The target is an AAA family ATPase from Alcanivorax.

Target sequence: MAELYAFAGLPGVGKTTLAIALAQRTGATYLRVDAVEQGLRNTCGLAIHAEGYELAAYMATDCLKQGLSVICDSCNTVAASRVGWQQAADAAGAACINIEVICSDAEEHRRRVVARTSSLPGLIVPTWSAVQAREYETWSVPVIRIDTAGRPAQACSEELFANLGV

Starting nanobody, numbered sequentially along the chain: EVQLVESGGGLVQAGGSLRLSCAASGRTSSINSMGWFRQAPGKERTFVARIWKKIELEYYADSVKGRFTISRDNAKNTVYLQMNSLKPEDTAIYYCAARKVGNTRAYFDYWGQGTQVTVSS

Backbone model:
Amino acid sequence: MAELYAFAGLPGVGKTTLAIALAQRTGATYLRVDAVEQGLRNTCGLAIHAEGYELAAYMATDCLKQGLSVICDSCNTVAASRVGWQQAADAAGAACINIEVICSDAEEHRRRVVARTSSLPGLIVPTWSAVQAREYETWSVPVIRIDTAGRPAQACSEELFANLGV
Amino acid sequence: EVQLVESGGGLVQAGGSLRLSCAASGRTSSINSMGWFRQAPGKERTFVARIWKKIELEYYADSVKGRFTISRDNAKNTVYLQMNSLKPEDTAIYYCAARKVGNTRAYFDYWGQGTQVTVSS
């Protein structure tokens, strides 16, 4: 049975690093909502609201129906997106495993946000004030939490793999 | 290696209940998740329910949601399937399956021999 891995986390917490590590470990299809959104802007000239999440969810369901596990890399900070990932997995008869990545050291988190650059052409990375203002709802469903504060990426990814049994 | 043994099957009237058990033995520390599948006469084996060992997650096929509940007792290395509001369509051989730690593919590594559930109308 294929699985949907739904990542969540504010910009700068190390979420994408762990999502990529999981993709490399498992061979699961990696879908990055920022990349979908930027592609839509570049190709179609759209003012993006939910279209990146909606398109990525559509693609995730299609992959899952083919027996391919999927990693959904997005901030995923509100119930609307979290329900969307659950619904995409349900449509394919696949489990949705939620993975929250945090950085509990606020100064370390700030330094990471300020130092960030983007590998996606045209994508503008958020400021620390934008990250601090970001809506982040509490979780109402089970979630695996990985705290990256004070820890190297390899230790965090090994913990994630152990929790998932991969 | 892991061995899985199902029990609790039988004959029951429509609307009744049964509880299946699946006891795991051997290298049970290698189990990441366990689940139930079923095979009706002349049909392919289909998924019923799955429970993870280390995370708080259960997953059900649409056809059994709200009627069946999967649970585990880690101390006994046993997984249960509580089947309520049984229908004739639930008649099948029920198989326990386990997926091992480190398996990154979409299949289950270990299978039991199955237990018959027959729901009469």

All structures and binding effects here are computed, and would need confirming by experiment.

## Round 1: V101A

Once V101A is in the sequence, predicted affinity is much lower. In the parent sequence, meaning the best design so far, Val101 of CDR3 rests against the target's Gly165, near its C-terminus. With alanine, no reliable binding pose emerges. A lone methyl group may be too small to support this part of the loop, so Val101 stays.

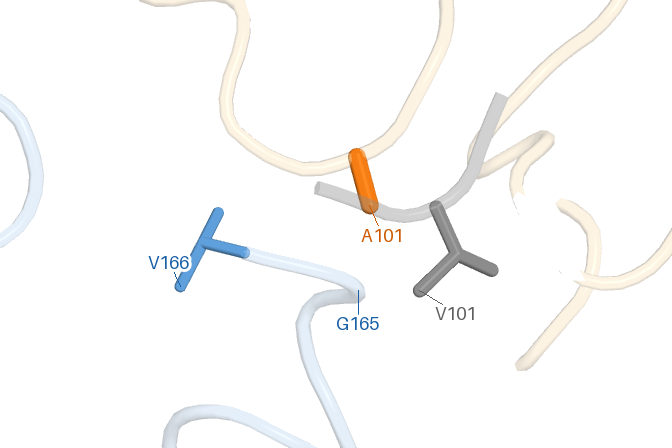
V101A near target Gly165 and Val166, with the old side chain in gray, the new one in orange and target residues in blue. The close-ups each come from a single predicted structure, whose polar contacts are dashed; the discussion ignores those that don't recur across predictions.

## Round 2: Y107T

In the modelled complex, Y107T is an affinity-enhancing replacement. The binder's Tyr107, in CDR3, only grazes the target's Met1, and threonine does the same. The large aromatic ring appears dispensable, although the contacts do not explain the gain. Y107T joins the parent sequence.

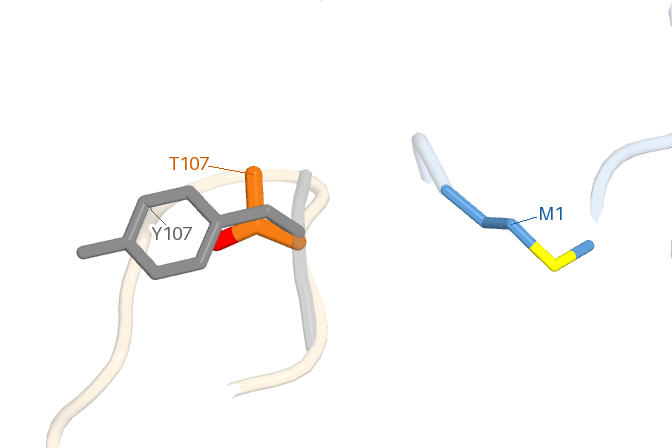
Y107T beside target Met1.

## Round 3: E58T+Y59I

With E58T+Y59I included, the binder is expected to outbind the parent sequence. In CDR2, Glu58 has no stable contact, while Thr58 brushes the target's Pro142. Tyr59 lies against target Met1, Gly93, Ala94 and Ala95 and hydrogen-bonds to the Ala94 backbone; Ile59 only lightly touches Ala95, Cys96 and Ile97.

The binder also shifts. Its framework residues Phe37 and Arg45 take over from Phe47 against Met1, and Thr46 meets Gly93, while Trp52 leaves Ala95 and Asn32 loses its hydrogen bond to the Leu164 backbone. The new seating may account for the gain, but neither replacement can be credited alone. Both are carried forward.

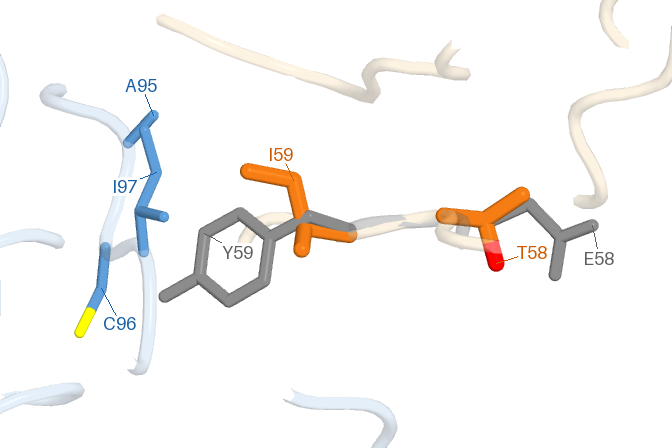
E58T+Y59I near target Ala95, Cys96 and Ile97, with the old binder laid onto the new pose.

## Round 4: I59K

I59K leaves the binder's predicted hold on the target looser than that of the parent sequence. Where Ile59 makes only light contact, lysine forms a salt bridge with the target's Asp90, hydrogen-bonds to the Ala94 backbone and leans on Ala94 and Ala95.

However, the pose shifts again. The earlier contacts of binder Asn32, Phe47 and Trp52 return, and those gained by Phe37, Arg45 and Thr46 vanish. An attractive local interaction seems not to repay the loss of that seating. Ile59 is retained.

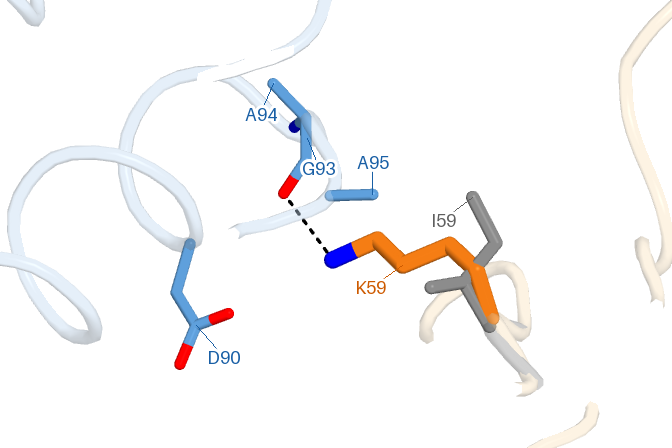
I59K near target Asp90, Gly93, Ala94 and Ala95, with the old binder laid onto the new pose.

## Round 5: G102V

G102V is evaluated next, and the result is predicted to be a much looser binder than the parent sequence. Gly102 in CDR3 forms a backbone-to-backbone hydrogen bond with the target's Gly165, whereas the valine variant has no dependable pose. Valine's branching restricts the backbone and may not suit this loop. Glycine stays.

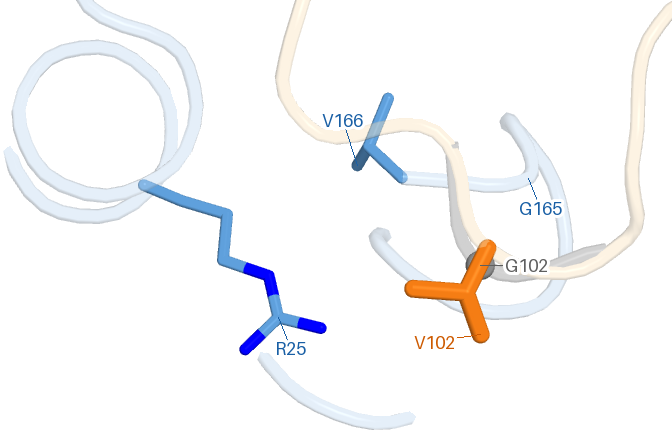
G102V near target Arg25, Gly165 and Val166.

## Round 6: N32Q+R50K+N103S+F108L

Once N32Q+R50K+N103S+F108L is introduced, computed affinity falls sharply. Lys50 keeps the salt bridge that Arg50 makes with the target's Glu3. But Gln32 in CDR1 only skims Gly165, where Asn32 sits against it; Ser103 lacks Asn103's backbone hydrogen bond to Gly165; and Leu108 loses Phe108's faint contact with Glu3.

The pose moves too, separating binder Arg45, Ile55 and Thr104 from target Met1, Asn163 and Arg25, respectively. These losses may add up, though no single replacement can be blamed. None is kept.

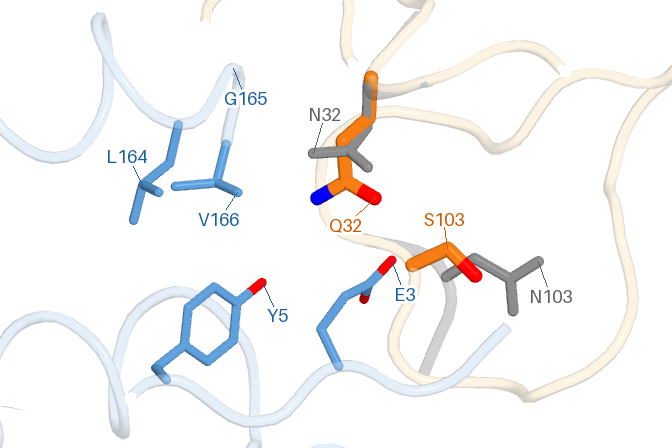
N32Q and N103S near target Glu3, Tyr5 and Leu164 to Val166, with the old binder laid onto the new pose.

## Round 7: G102S

For the modelled complex, G102S is a strongly affinity-reducing replacement. The parent sequence has the backbone hydrogen bond from Gly102 to target Gly165, but the serine variant yields no trustworthy pose. Serine is small and unbranched, so bulk alone is an unlikely explanation; the loop may prefer a backbone shape that serine adopts less readily. Gly102 remains.

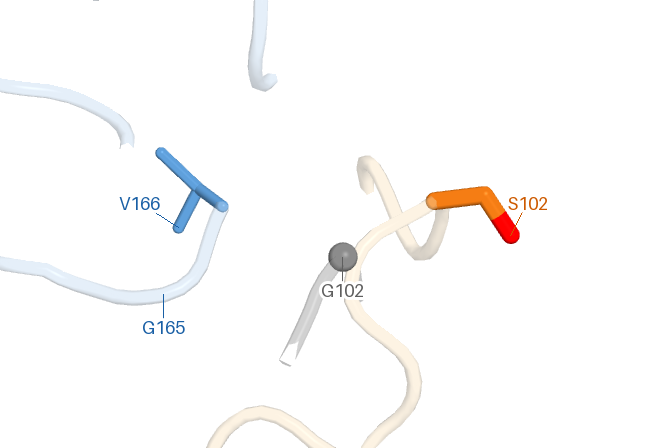
G102S beside target Gly165 and Val166.

## Round 8: I55V+N103L

As long as I55V+N103L is included, the binder is predicted to fall far short of the parent sequence. Ile55 in CDR2 nestles against the target's Ile144 and Asn163, and Asn103 bonds to Gly165 through its backbone. The variant cannot be placed with confidence. Valine trims a packing side chain and leucine makes a polar loop position hydrophobic, so either could be responsible. Both are dropped.

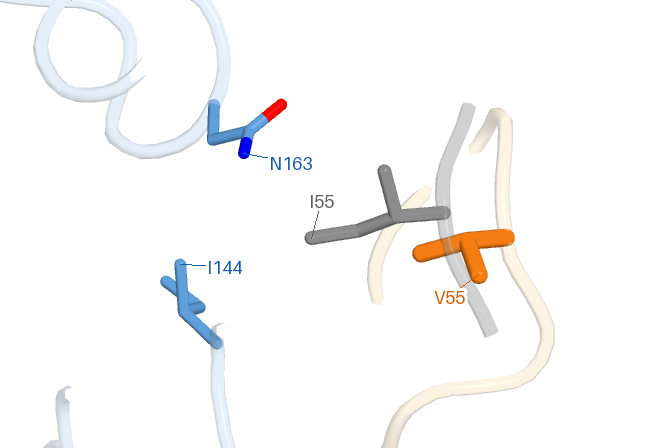
I55V near target Ile144 and Asn163, with the variant laid onto the earlier design's pose.

## Round 9: R99Y

R99Y leaves the computed grip on the target much looser. Arg99 in CDR3 forms a salt bridge with the target's Glu3, as does the binder's Arg50. Tyrosine has no positive charge to offer, and no convincing pose is found. This suggests that Arg50 alone is not enough at Glu3, and Arg99 is kept.

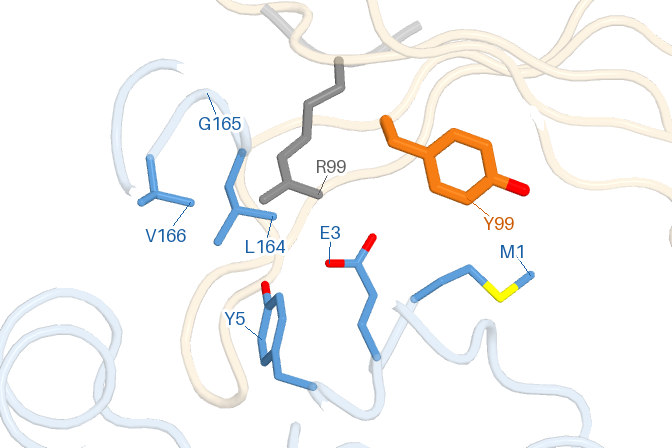
R99Y near target Met1, Glu3, Tyr5 and Leu164 to Val166.

## Round 10: L57Q

The replacement under evaluation is L57Q, and it gives a binder predicted to be far looser than the parent sequence. Leu57 in CDR2 covers the target's Pro142 and Ile144, both nonpolar. With glutamine, the model settles on no clear pose. A flexible polar amide is probably a poor match for this hydrophobic patch. Leu57 stays.

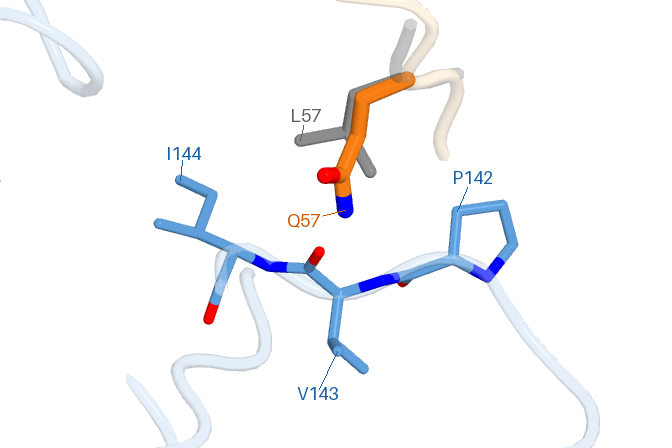
L57Q near target Pro142, Val143 and Ile144, with the variant laid onto the earlier design's pose.

## Round 11: L57R+T107D

Once L57R+T107D is in place, expected affinity is much lower. Leu57 lies on target Pro142 and Ile144, while Thr107 has no lasting contact in the current pose. The variant has no reliable pose. A charge on the hydrophobic patch is a plausible cause, consistent with the glutamine result, but Asp107 may also contribute. The parent sequence is unchanged.

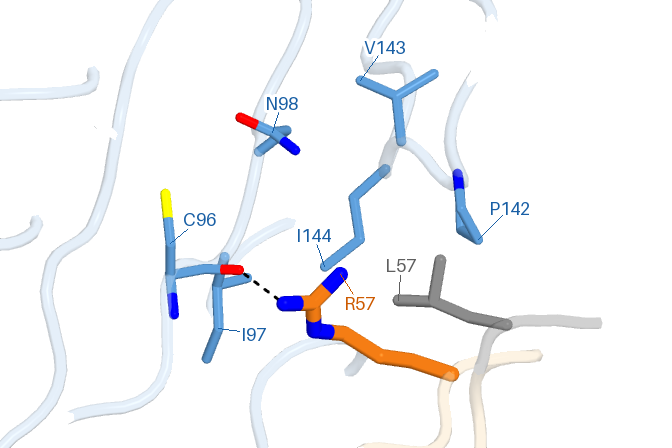
L57R near target Cys96 to Asn98 and Pro142 to Ile144.

## Round 12: V101E

In complex with the target, V101E is predicted to be a strongly affinity-enhancing replacement. The binder's Val101 by now only brushes target Gly165, and glutamate lightly touches both Gly165 and Ala162. No new salt bridge or hydrogen bond appears, so the contacts do not explain so large a gain. Taken with the alanine result, it hints that this position benefits from a larger side chain, which need not be hydrophobic. V101E is carried forward.

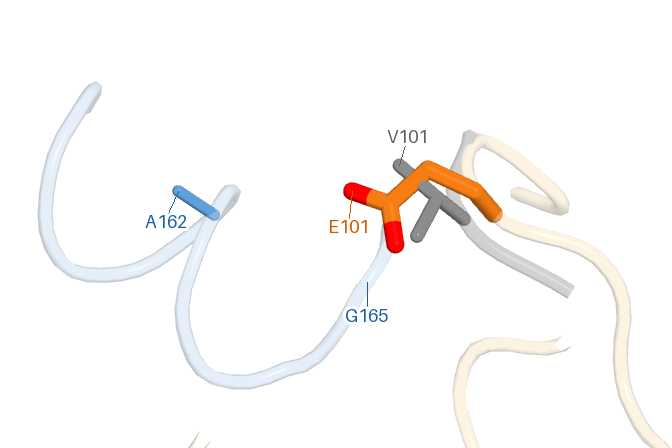
V101E beside target Ala162 and Gly165.

## Round 13: M34V+K53F+K54R+L57Y

With M34V+K53F+K54R+L57Y included, the binder is predicted to outbind the parent sequence. Binder positions 34, 53 and 54 make no stable target contact before or after. Tyr57 keeps leucine's contacts with Pro142 and Ile144, extends them to Ile97 and Val143, and hydrogen-bonds to the Asn98 backbone. Its ring suits a nonpolar surface, and its hydroxyl can pair with backbone at the edge.

Elsewhere, binder Asn32 and Trp52 gain hydrogen bonds to the Leu164 backbone, and Trp52 also rests on that residue. Asn32 loses its contact with Gly165, and the hydrogen bonds from Trp52 to Asn163 and from Asn103 to Gly165 disappear. Tyr57 is a plausible contributor, but it is not tested alone. All four replacements enter the parent sequence.

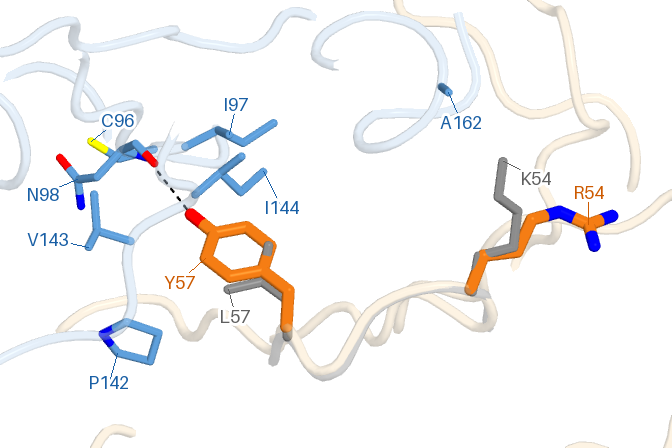
L57Y and K54R near target Cys96 to Asn98, Pro142 to Ile144 and Ala162.

## Round 14: R50H+Y57F+G102L+F108Y

R50H+Y57F+G102L+F108Y leaves the modelled hold on the target far looser, with no credible pose. Mostly uncharged histidine is a poor substitute in Arg50's salt bridge to target Glu3. Phenylalanine lacks Tyr57's hydroxyl, leucine adds bulk where Gly102 meets Gly165, and Tyr108 adds a hydroxyl to a ring that only grazes Glu3. Their effects cannot be separated, and none is retained.

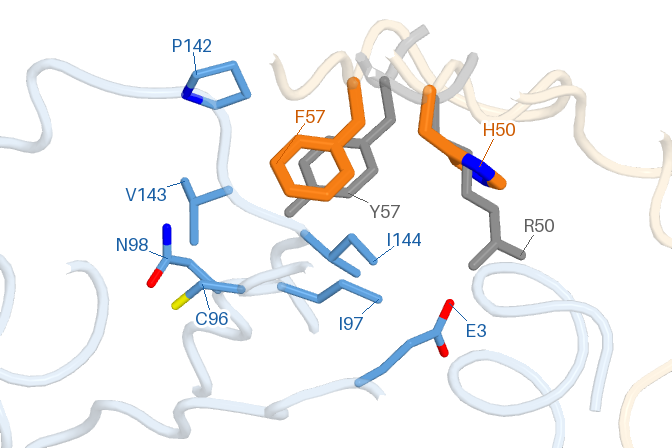
Y57F and R50H near target Glu3, Cys96 to Asn98 and Pro142 to Ile144.

## Round 15: G102N

When G102N is evaluated, the binder is predicted to be about as tight as the parent sequence. Asn102 preserves glycine's backbone hydrogen bond to target Gly165. Binder Asn32 and Trp52 trade their Leu164 contacts for hydrogen bonds to the backbones of Ala162 and Asn163, respectively, and Asn32 settles against Gly165.

Asparagine adopts glycine-like backbone shapes more readily than most residues, which may explain why it is tolerated where valine and serine are not, though those were tried in an earlier parent sequence. With no gain, Gly102 stays.

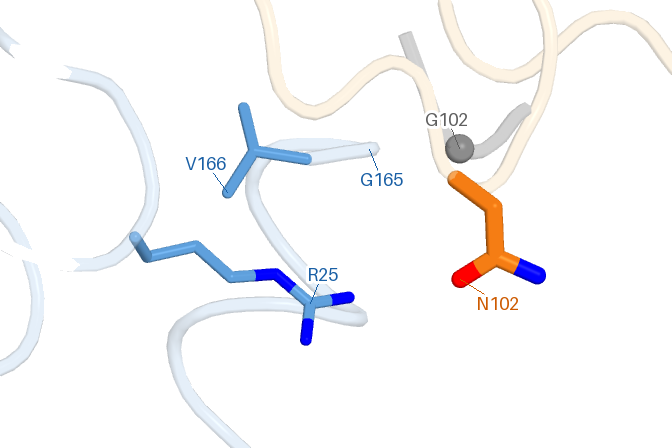
G102N near target Arg25, Gly165 and Val166.

## Round 16: I59L

Once I59L is in the sequence, predicted affinity is much lower. The binder's Ile59 lightly touches target Ala95, Cys96 and Ile97, whereas leucine presses on Ile97 alone, and Trp52 loses its packing against Leu164. The two isomers differ only in branching, so shape may matter here, although these modest contact changes hardly explain the size of the drop. Ile59 is kept.

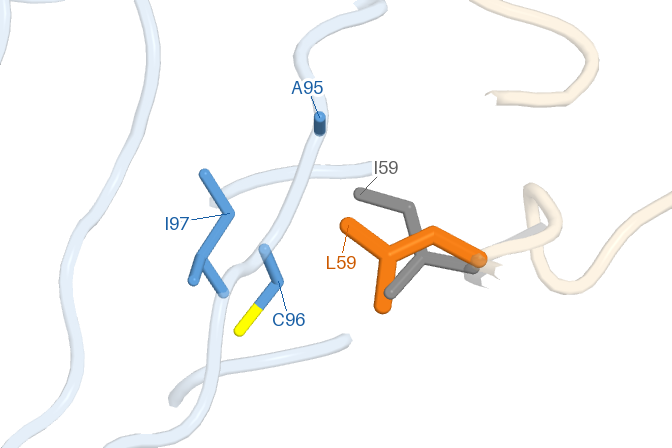
I59L beside target Ala95, Cys96 and Ile97.

## Round 17: W52L+R99N

In the computed complex, W52L+R99N is a strongly affinity-reducing pair. Trp52 in CDR2 spans the target's Ile97 and Leu164 and hydrogen-bonds to the Leu164 backbone; leucine retains only the packing on Leu164. Asn99 makes no stable contact, giving up Arg99's salt bridge to Glu3.

Binder Asn32 moves its hydrogen bond from Leu164 to Gly165, Arg54 meets Ala162, and Tyr57 gains a hydrogen bond to the Pro142 backbone but leaves Ile97. These adjustments apparently cannot offset the losses, to which both replacements may contribute. Neither is adopted.

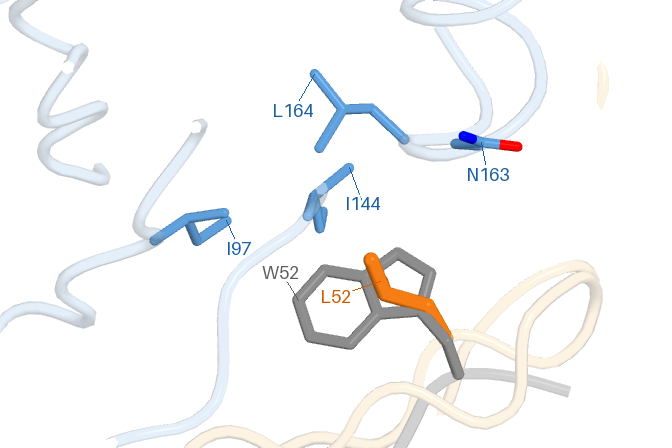
W52L near target Ile97, Ile144, Asn163 and Leu164.

## The resulting design

The best design overall carries M34V+K53F+K54R+L57Y+E58T+Y59I+V101E+Y107T. It is predicted to bind far better than the starting nanobody, with a confidently modelled interface.

Final sequence: EVQLVESGGGLVQAGGSLRLSCAASGRTSSINSVGWFRQAPGKERTFVARIWFRIEYTIYADSVKGRFTISRDNAKNTVYLQMNSLKPEDTAIYYCAARKEGNTRATFDYWGQGTQVTVSS

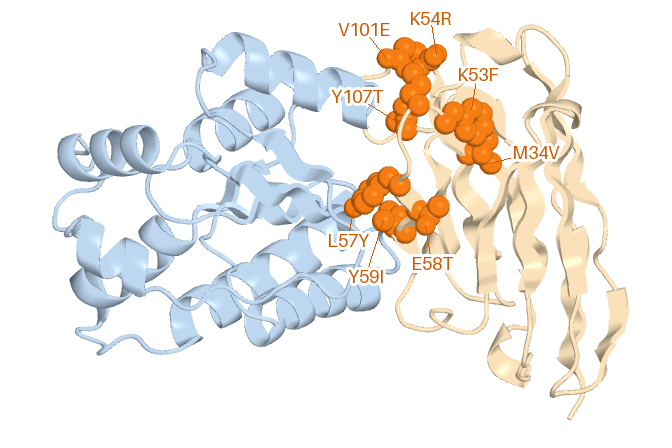
The whole final complex, with the target in pale blue, the binder in pale orange and side chains that differ from the start as orange spheres.

The predictions favor positive charge facing the target's Glu3, supplied by binder Arg50 and Arg99. Over the largely hydrophobic surface of Ile97, Pro142 to Ile144 and Leu164, they favor Trp52, Ile55 and Tyr57, with the two aromatic residues also hydrogen-bonding to target backbone. Isoleucine at binder position 59 is preferred to lysine or leucine, despite its light contacts.

The ends of the target chain are held largely through backbone hydrogen bonds: binder Ala106 to Met1, Asn32 to Leu164 and Gly102 to Gly165. The models favor glycine or asparagine at position 102, and glutamate at 101. The framework helps too, with Phe37 on Met1, Thr46 and Phe47 along Gly93 to Ala95, and Asp62 and Lys65 near Gln86, although Asp62 lies close to the like-charged Asp90.

The predictions argue against removing the charge at binder position 99, shrinking 101 to alanine, placing valine or serine at 102, or putting a flexible polar side chain at 57. They also disfavor gaining a salt bridge at position 59 at the cost of the binder's overall seating.